Client: The target is PraB, the protein activator of alkane oxidation from Sphingomonas: MKLFSAICASALALAGAGTANATTYTPAGTYVFQGSVNVNKGIALTCVLKLTVVVPEAAPDAHGTFSHGHTATATPVLSAGNFLCPTVTFSATPYPVSFDGTNVTLSGVVVNTITPGGCSGSISGVWNGGATPRSISLNASLPGGGTSAPCTIVGTITQISGPAGLTITNP

The starting design is a 65-residue minibinder: GWKEEEKRQAFEFVEKLRPYIPDPELHQRLKDETQEILDTVDEPKEIKRKMKEAIEKHLALAAAQ

Folding the sequences together gives this model.
């Protein structure tokens, strides 16, 4: 019984040490993902999405210097393809990135569209962390303002620049 | 080429705007302005800029109804 209690206290000490940012992005740096996507707000467009992801370097851990970060932010741009793709713009960039073990999520997204209402919410995509180059598979929907149609985005964006081997881990 | 694909995309998009511009005279005015832009403007960046402005104008007019 006392050995079991001591083991539990040791586990609690480890849990207490984990109060820092849980997600780790390795290596730190600036990543660009790009690919063709189908976007829809009542009317469908085929566009090129460029997603710029910034991972600032965190301090090294106690075992040495590691090039990694605990936060990521992302800035999306739609261009190319349909001539109206550049009219779809994003406000309040860059967006915080989170990772749940399967999906990367951009939160606080505000989409400005030429069709009425715009959209706001989160964009999630499947992180293909085993792929070379890395990719994100998007199939997301954001609520439209007022009575307007939601914004949807479907397609895969693939890393075109930045350090190789991006790994995203949760404790 | 470039000009032909942009013409097709512009008219296709304008036709899809009909639910947002339900007044048929207003929608026809947008179609007519689209044709004028495509007939008189050669530079692709300028076509895109003028088309964006035309579409935004007609959507604003439709919303004011």
């Amino acid at each position: 019984m006392k050995l079991f209690s001591a083991i539990c206290a040791s586990a609690l000490a480890l849990a207490g040490a984990g109060t820092a940012n849980a997600t780790t992005y390795t290596p730190a740096g600036t990543y660009v993902f790009q690919g063709s996507v189908n976007v829809n707000k009542g009317i469908a467009l085929t566009c090129v999405l460029k997603l710029t992801v910034v991972v600032p370097e965190a301090a090294p851990d106690a075992h040495g210097t590691f090039s990694h970060g605990h936060t990521a932010t992302a800035t999306p741009v739609l261009s190319a393809g349909n001539f109206l793709c550049p009219t779809v713009t994003f406000s309040a960039t860059p967006y915080p990135v989170s990772f749940d073990g399967t999906n990367v999520t951009l939160s606080g997204v505000v989409v400005n569209t030429i069709t009425p209402g715009g959209c706001s919410g989160s964009i999630s995509g499947v992180w293909n962390g085993g792929a070379t180059p890395r990719s994100i598979s998007l199939n997301a929907s954001l609520p439209g303002g007022g009575t307007s149609a939601p914004c949807t985005i479907v397609g895969t964006i693939t890393q075109i620049s930045g350090p190789a081997g991006l790994t995203i881990t949760n404790p | 080429g470039w000009k032909e694909e942009e013409k097709r995309q512009a008219f296709e998009f304008v036709e899809k705007l009909r639910p947002y511009i339900p007044d048929p005279e207003l929608h026809q005015r947008l179609k007519d302005e689209t044709q004028e832009i495509l007939d008189t403007v050669d530079e692709p960046k300028e076509i895109k800029r003028k088309m964006k402005e035309a579409i935004e104008k007609h959507l604003a007019l439709a919303a004011a109804q």

How does it sit?

Consultant: Its first and third helices lie against a largely hydrophobic patch made mostly of target loops. Helix 1 meets the target's Ile43, Leu45, Phe83, Leu84 and Ile114 through Pro116, while helix 3 meets Phe83, Leu84, Thr87 and Ile114. All structures and binding outcomes here are computed estimates, not measurements.

Client: Each candidate is compared with the template, the best design so far. What about Q9S, in helix 1, where Gln9 grazes target Phe83?

Consultant: It is predicted to be harmless. Ser9 has no lasting contact, suggesting that the glutamine contributes little. The template stays.

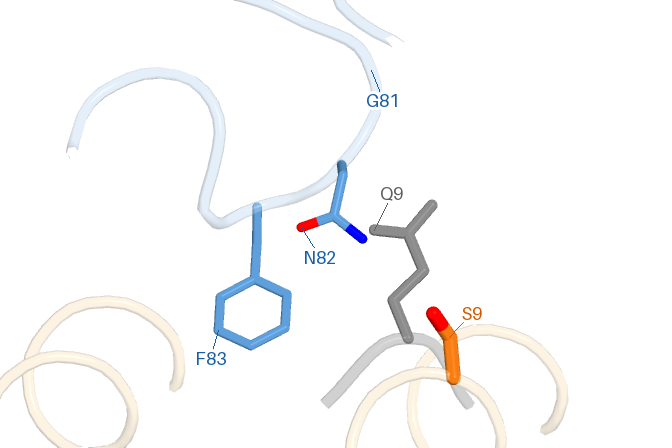
Q9S is shown with the old side chain gray, the new one orange, and target Gly81, Asn82 and Phe83 blue. Each close-up shows one of several predicted models, with close polar atoms joined by dashes; only those that persist from model to model count as bonds in the text.

Client: And F13R? Binder Phe13, in helix 1, rests against target Ile43, Leu45, Leu84 and Ile114.

Consultant: The modelled interface deteriorates severely. No reliable pose emerges, but a charged side chain probably suits this hydrophobic cluster poorly.

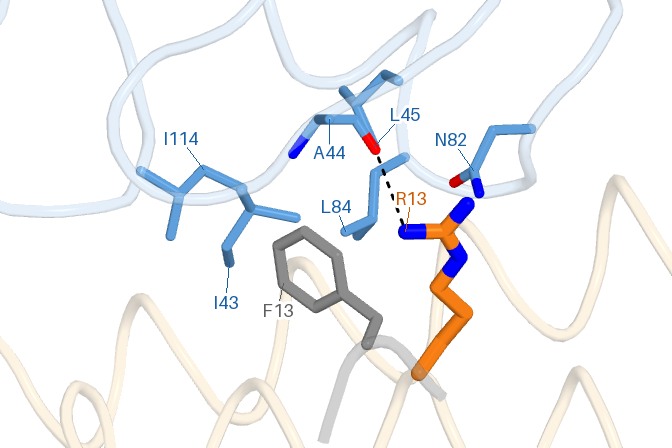
F13R is shown with target Ile43, Leu45, Leu84 and Ile114.

Client: What does E56R do in helix 3, where Glu56 skims target Ile114?

Consultant: Predicted binding is about the same. Arg56 also only skims that residue, so charge seems unimportant here.

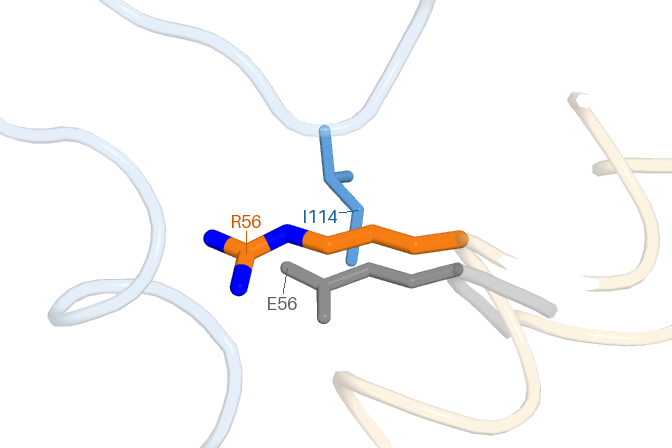
E56R is shown beside target Ile114.

Client: Binder Tyr20, in helix 1, contacts target Ile43, Thr115 and Pro116. What about Y20I?

Consultant: This candidate is predicted to bind more weakly. Its placement is uncertain, though isoleucine may lack the reach to bridge those target loops as the ring does.

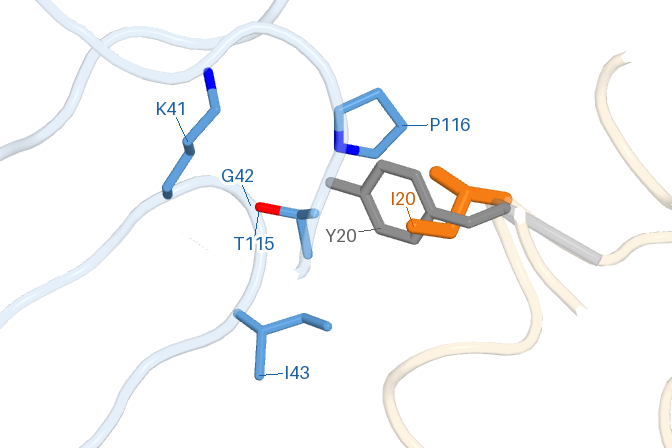
Y20I is shown with target Ile43, Thr115 and Pro116.

Client: And I55E, where Ile55 of helix 3 leans on target Leu84?

Consultant: It is predicted to be very harmful. There is no dependable pose to inspect, but burying a carboxylate against leucine would likely be costly.

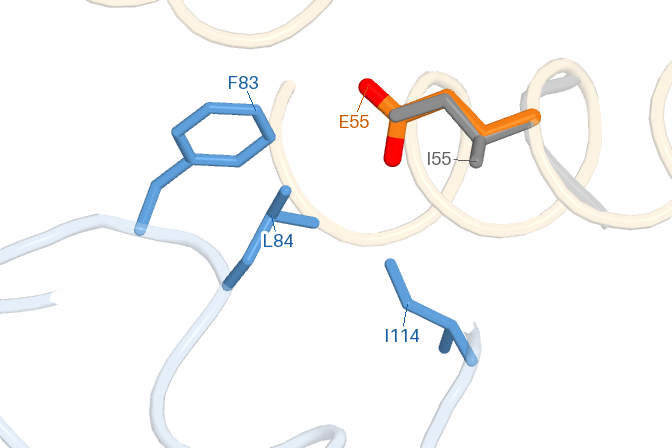
I55E is laid onto the template's pose, with target Phe83, Leu84 and Ile114.

Client: What if I55W replaces that same isoleucine?

Consultant: The modelled interface deteriorates, though less than with glutamate. The pose is again unresolved. Tryptophan is hydrophobic but perhaps too bulky, and the template keeps Ile55.

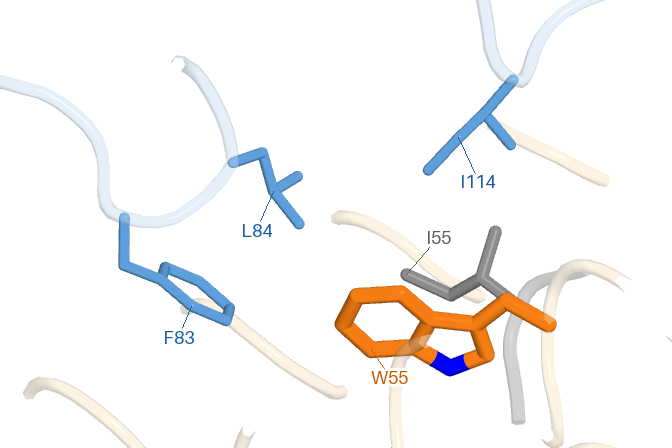
I55W is shown with target Phe83, Leu84 and Ile114.

Client: Met51, in binder helix 3, lies against target Phe83. How does M51Q fare?

Consultant: It is predicted to be neutral. Gln51 still meets the ring, and binder Phe13 gains contact with target Asn82 and Phe83. A side chain of similar length may suffice, but the mutation is not retained.

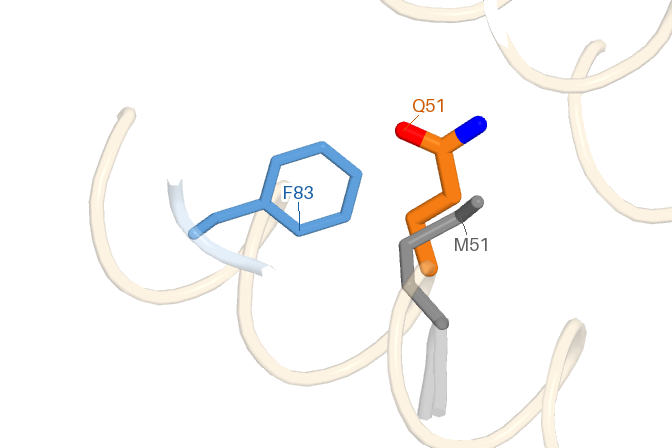
M51Q is shown beside target Phe83.

Client: And A10L? Ala10, in binder helix 1, also touches target Phe83.

Consultant: The modelled interface holds steady. Leu10 touches the same ring, so the extra bulk appears to fit without adding anything.

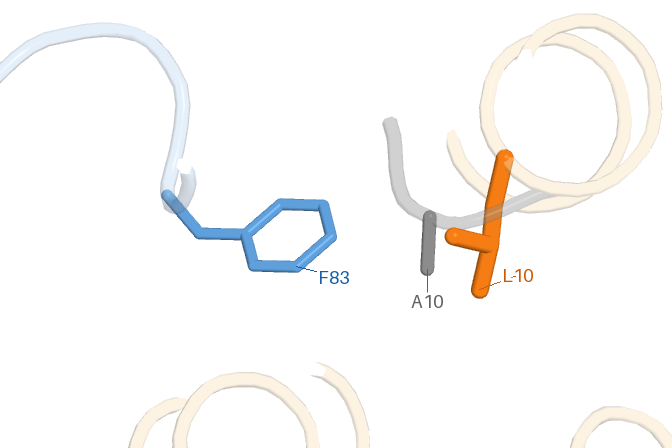
A10L is shown beside target Phe83.

Client: Back at binder Gln9, with its glancing contact on target Phe83, what about Q9F?

Consultant: Predicted binding hardly changes. Phe9 settles against target Leu45, Asn82 and Phe83. However, binder Phe13 loses target Leu45, and binder Leu17 and Tyr20 lose target Ile43, so gains and losses may cancel.

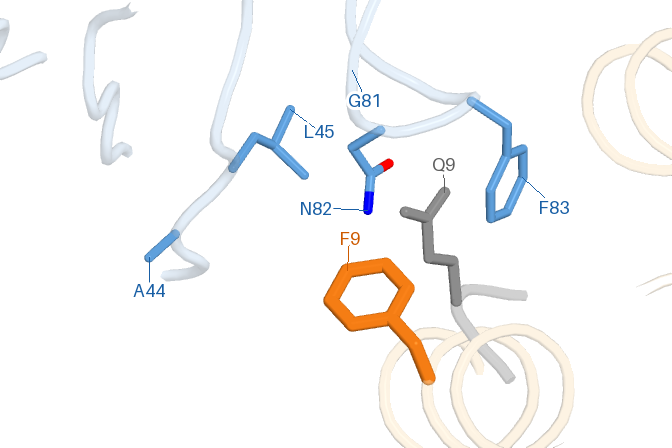
Q9F is shown with target Leu45, Asn82 and Phe83.

Client: And Q9E, making that glutamine an acid?

Consultant: It is predicted to be harmless. Glu9 finds no stable partner, and its charge probably stays in water.

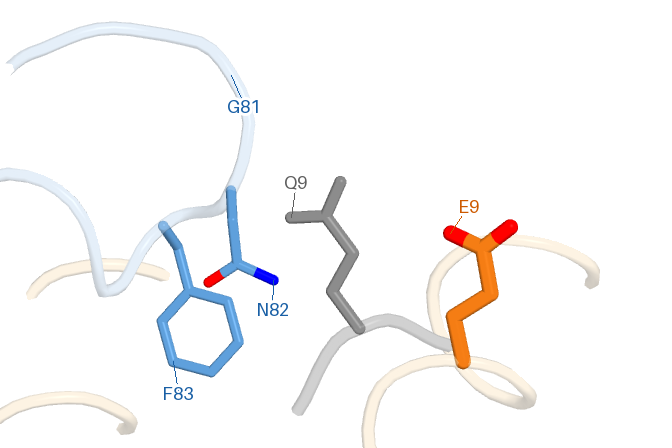
Q9E is shown with target Gly81, Asn82 and Phe83.

Client: What about Q9A, trimming it to a methyl group?

Consultant: The prediction is again level. Ala9 makes no persistent contact, and the position seems tolerant of size and charge alike. The starting design remains the template.

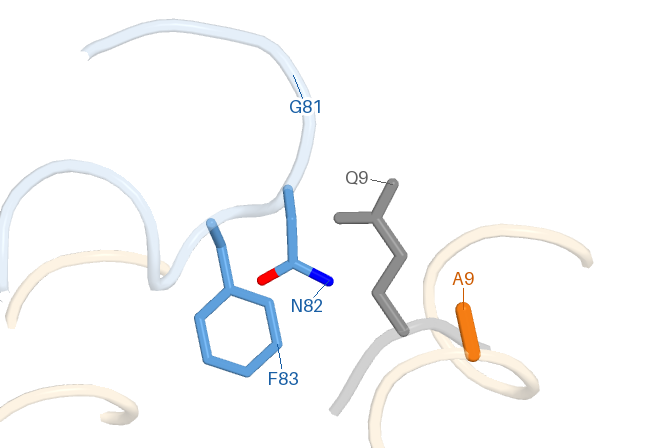
Q9A is shown with target Gly81, Asn82 and Phe83.

Client: Leu59, in binder helix 3, sits against target Ile114. What does L59I do?

Consultant: The modelled interface improves, and this candidate becomes the template. Ile59 contacts target Pro116 instead, while binder Glu6 gains target Phe83 and binder Ile55 loses target Leu84. Branching closer to the backbone may seat the helices a little differently.

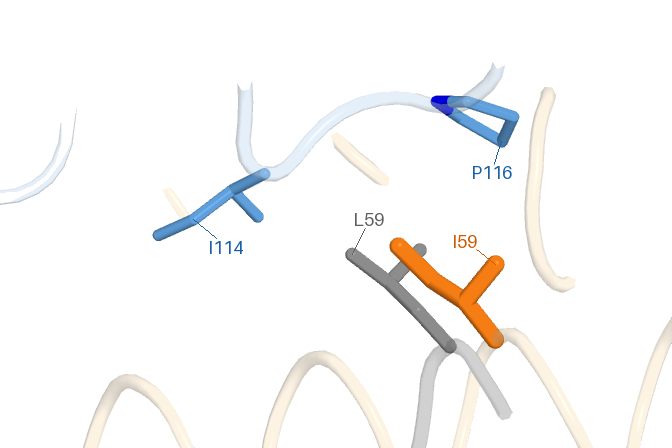
L59I is shown with target Ile114 and Pro116.

Client: And K48T? Lys48, in binder helix 3, rests on target Phe83.

Consultant: That candidate is predicted to bind much more tightly. Thr48 keeps the packing and adds a hydrogen bond to the backbone of target Phe83. Its short side chain plausibly anchors the loop better than a flexible lysine. K48T joins L59I in the template.

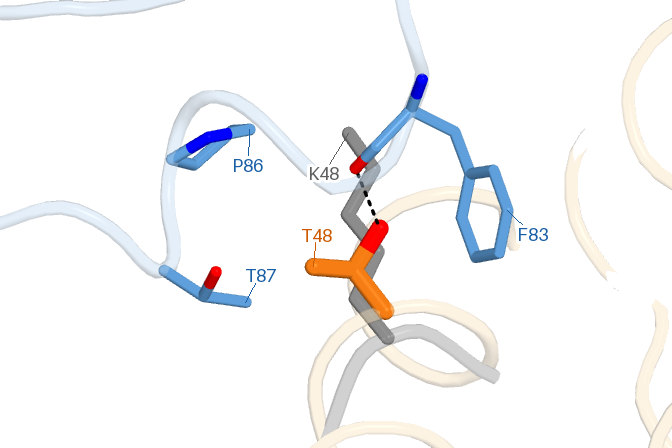
K48T is shown with target Phe83, Pro86 and Thr87.

Client: Glu6, in binder helix 1, now touches target Phe83. What about E6Y?

Consultant: It is predicted to be helpful. Tyr6 touches the same residue, and an aromatic ring is probably a better neighbour for phenylalanine than a carboxylate. The template takes this mutation too.

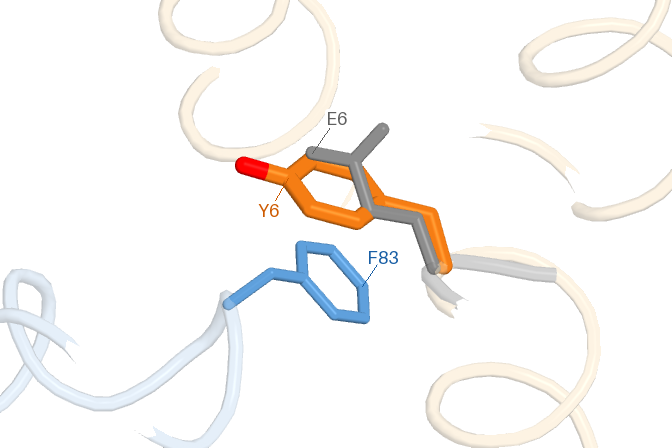
E6Y is shown beside target Phe83.

Client: How does E56I fare, given that binder Glu56 still brushes target Ile114?

Consultant: Expected binding stays about level, so Glu56 remains. Ile56 makes only the same marginal contact, suggesting that the position is too peripheral for hydrophobicity to help.

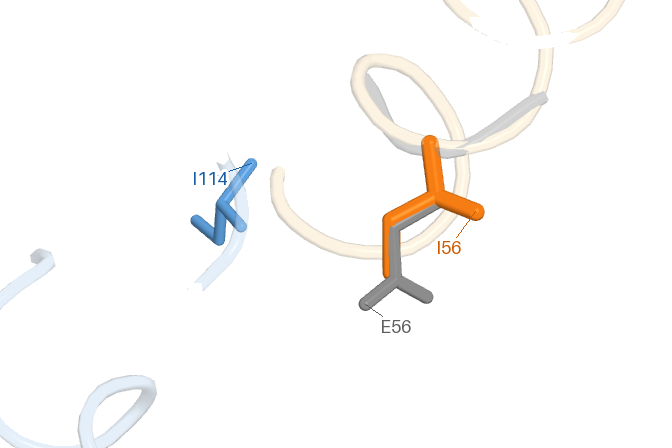
E56I is shown beside target Ile114.

Client: And H58F? His58, in binder helix 3, has no regular contact with the target.

Consultant: It is predicted to be harmless, and the template is unchanged. Phe58 does not engage the target either, presumably because it lies outside the interface.

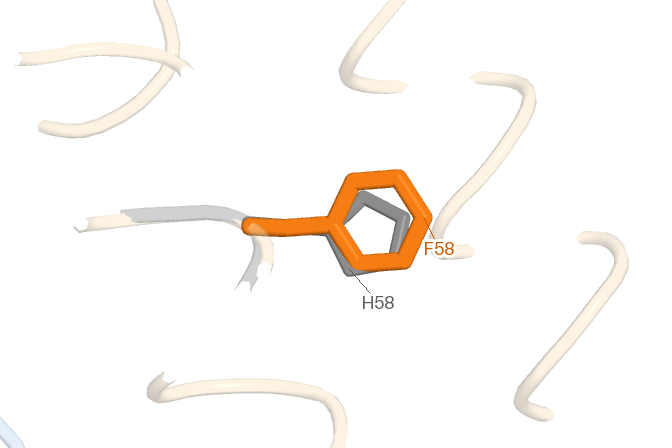
H58F is shown with no target residue near enough to draw.

Client: What about F13V? In this template, Phe13 contacts target Ile43, Leu45 and Leu84.

Consultant: Binding is predicted to be weaker, so Phe13 stays. Val13 reaches only target Leu84, and binder Tyr20 trades target Ile43 for Gly42. Taken with the arginine result, this suggests that the site needs both size and hydrophobicity.

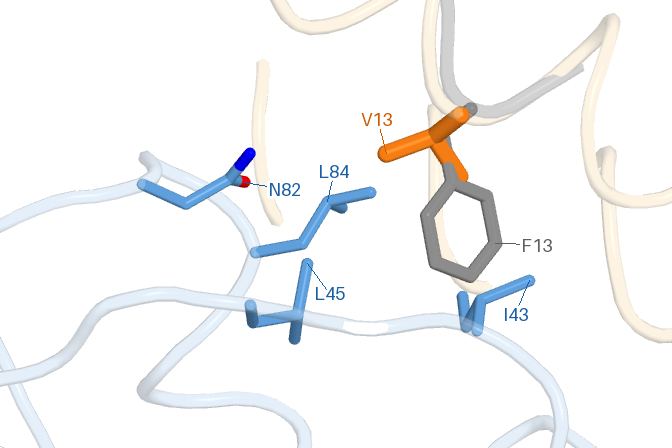
F13V is shown with target Ile43, Leu45, Asn82 and Leu84.

Client: Which candidate ranks best overall?

Consultant: The one carrying E6Y, K48T and L59I, which has a confidently modelled interface and is predicted to bind far more tightly than the start: GWKEEYKRQAFEFVEKLRPYIPDPELHQRLKDETQEILDTVDEPKEITRKMKEAIEKHIALAAAQ

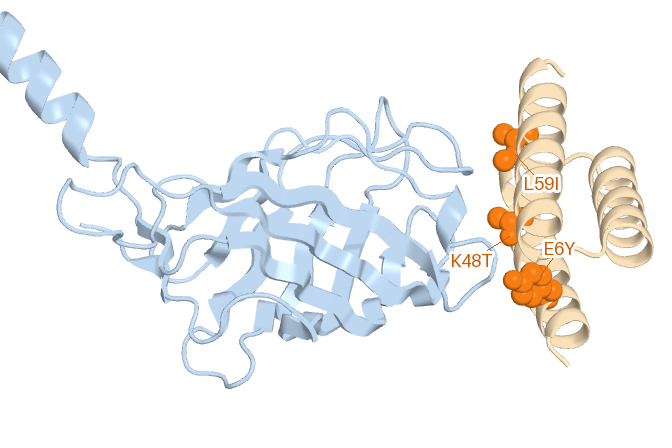
The final complex is shown with the target pale blue, the binder pale orange, and the side chains from E6Y, K48T and L59I as orange spheres.

Client: So what does this target want from a binder?

Consultant: The predictions favor surrounding target Phe83, here with binder Tyr6, Gln9, Ala10, Ile47, Thr48 and Met51. The largest gain comes from threonine at 48, which hydrogen-bonds to that residue's backbone, and tyrosine outperforms glutamate at 6. Binder Gln9 also bonds to that backbone in the final model, so its earlier tolerance may not carry over.

They also favor a large aromatic at binder position 13, against target Ile43, Leu45 and Leu84, and tyrosine at 20, spanning target Ile43, Thr115 and Pro116. Medium-sized, branched hydrophobic side chains suit binder positions 55 and 59, where isoleucines end up against target Ile114 and Pro116, respectively.

The mutations tried at binder positions 9, 10, 51, 56 and 58 make little predicted difference. What the predictions discourage is charge at 13 or 55, smaller aliphatic replacements for the rings at 13 and 20, and a bulky ring at 55.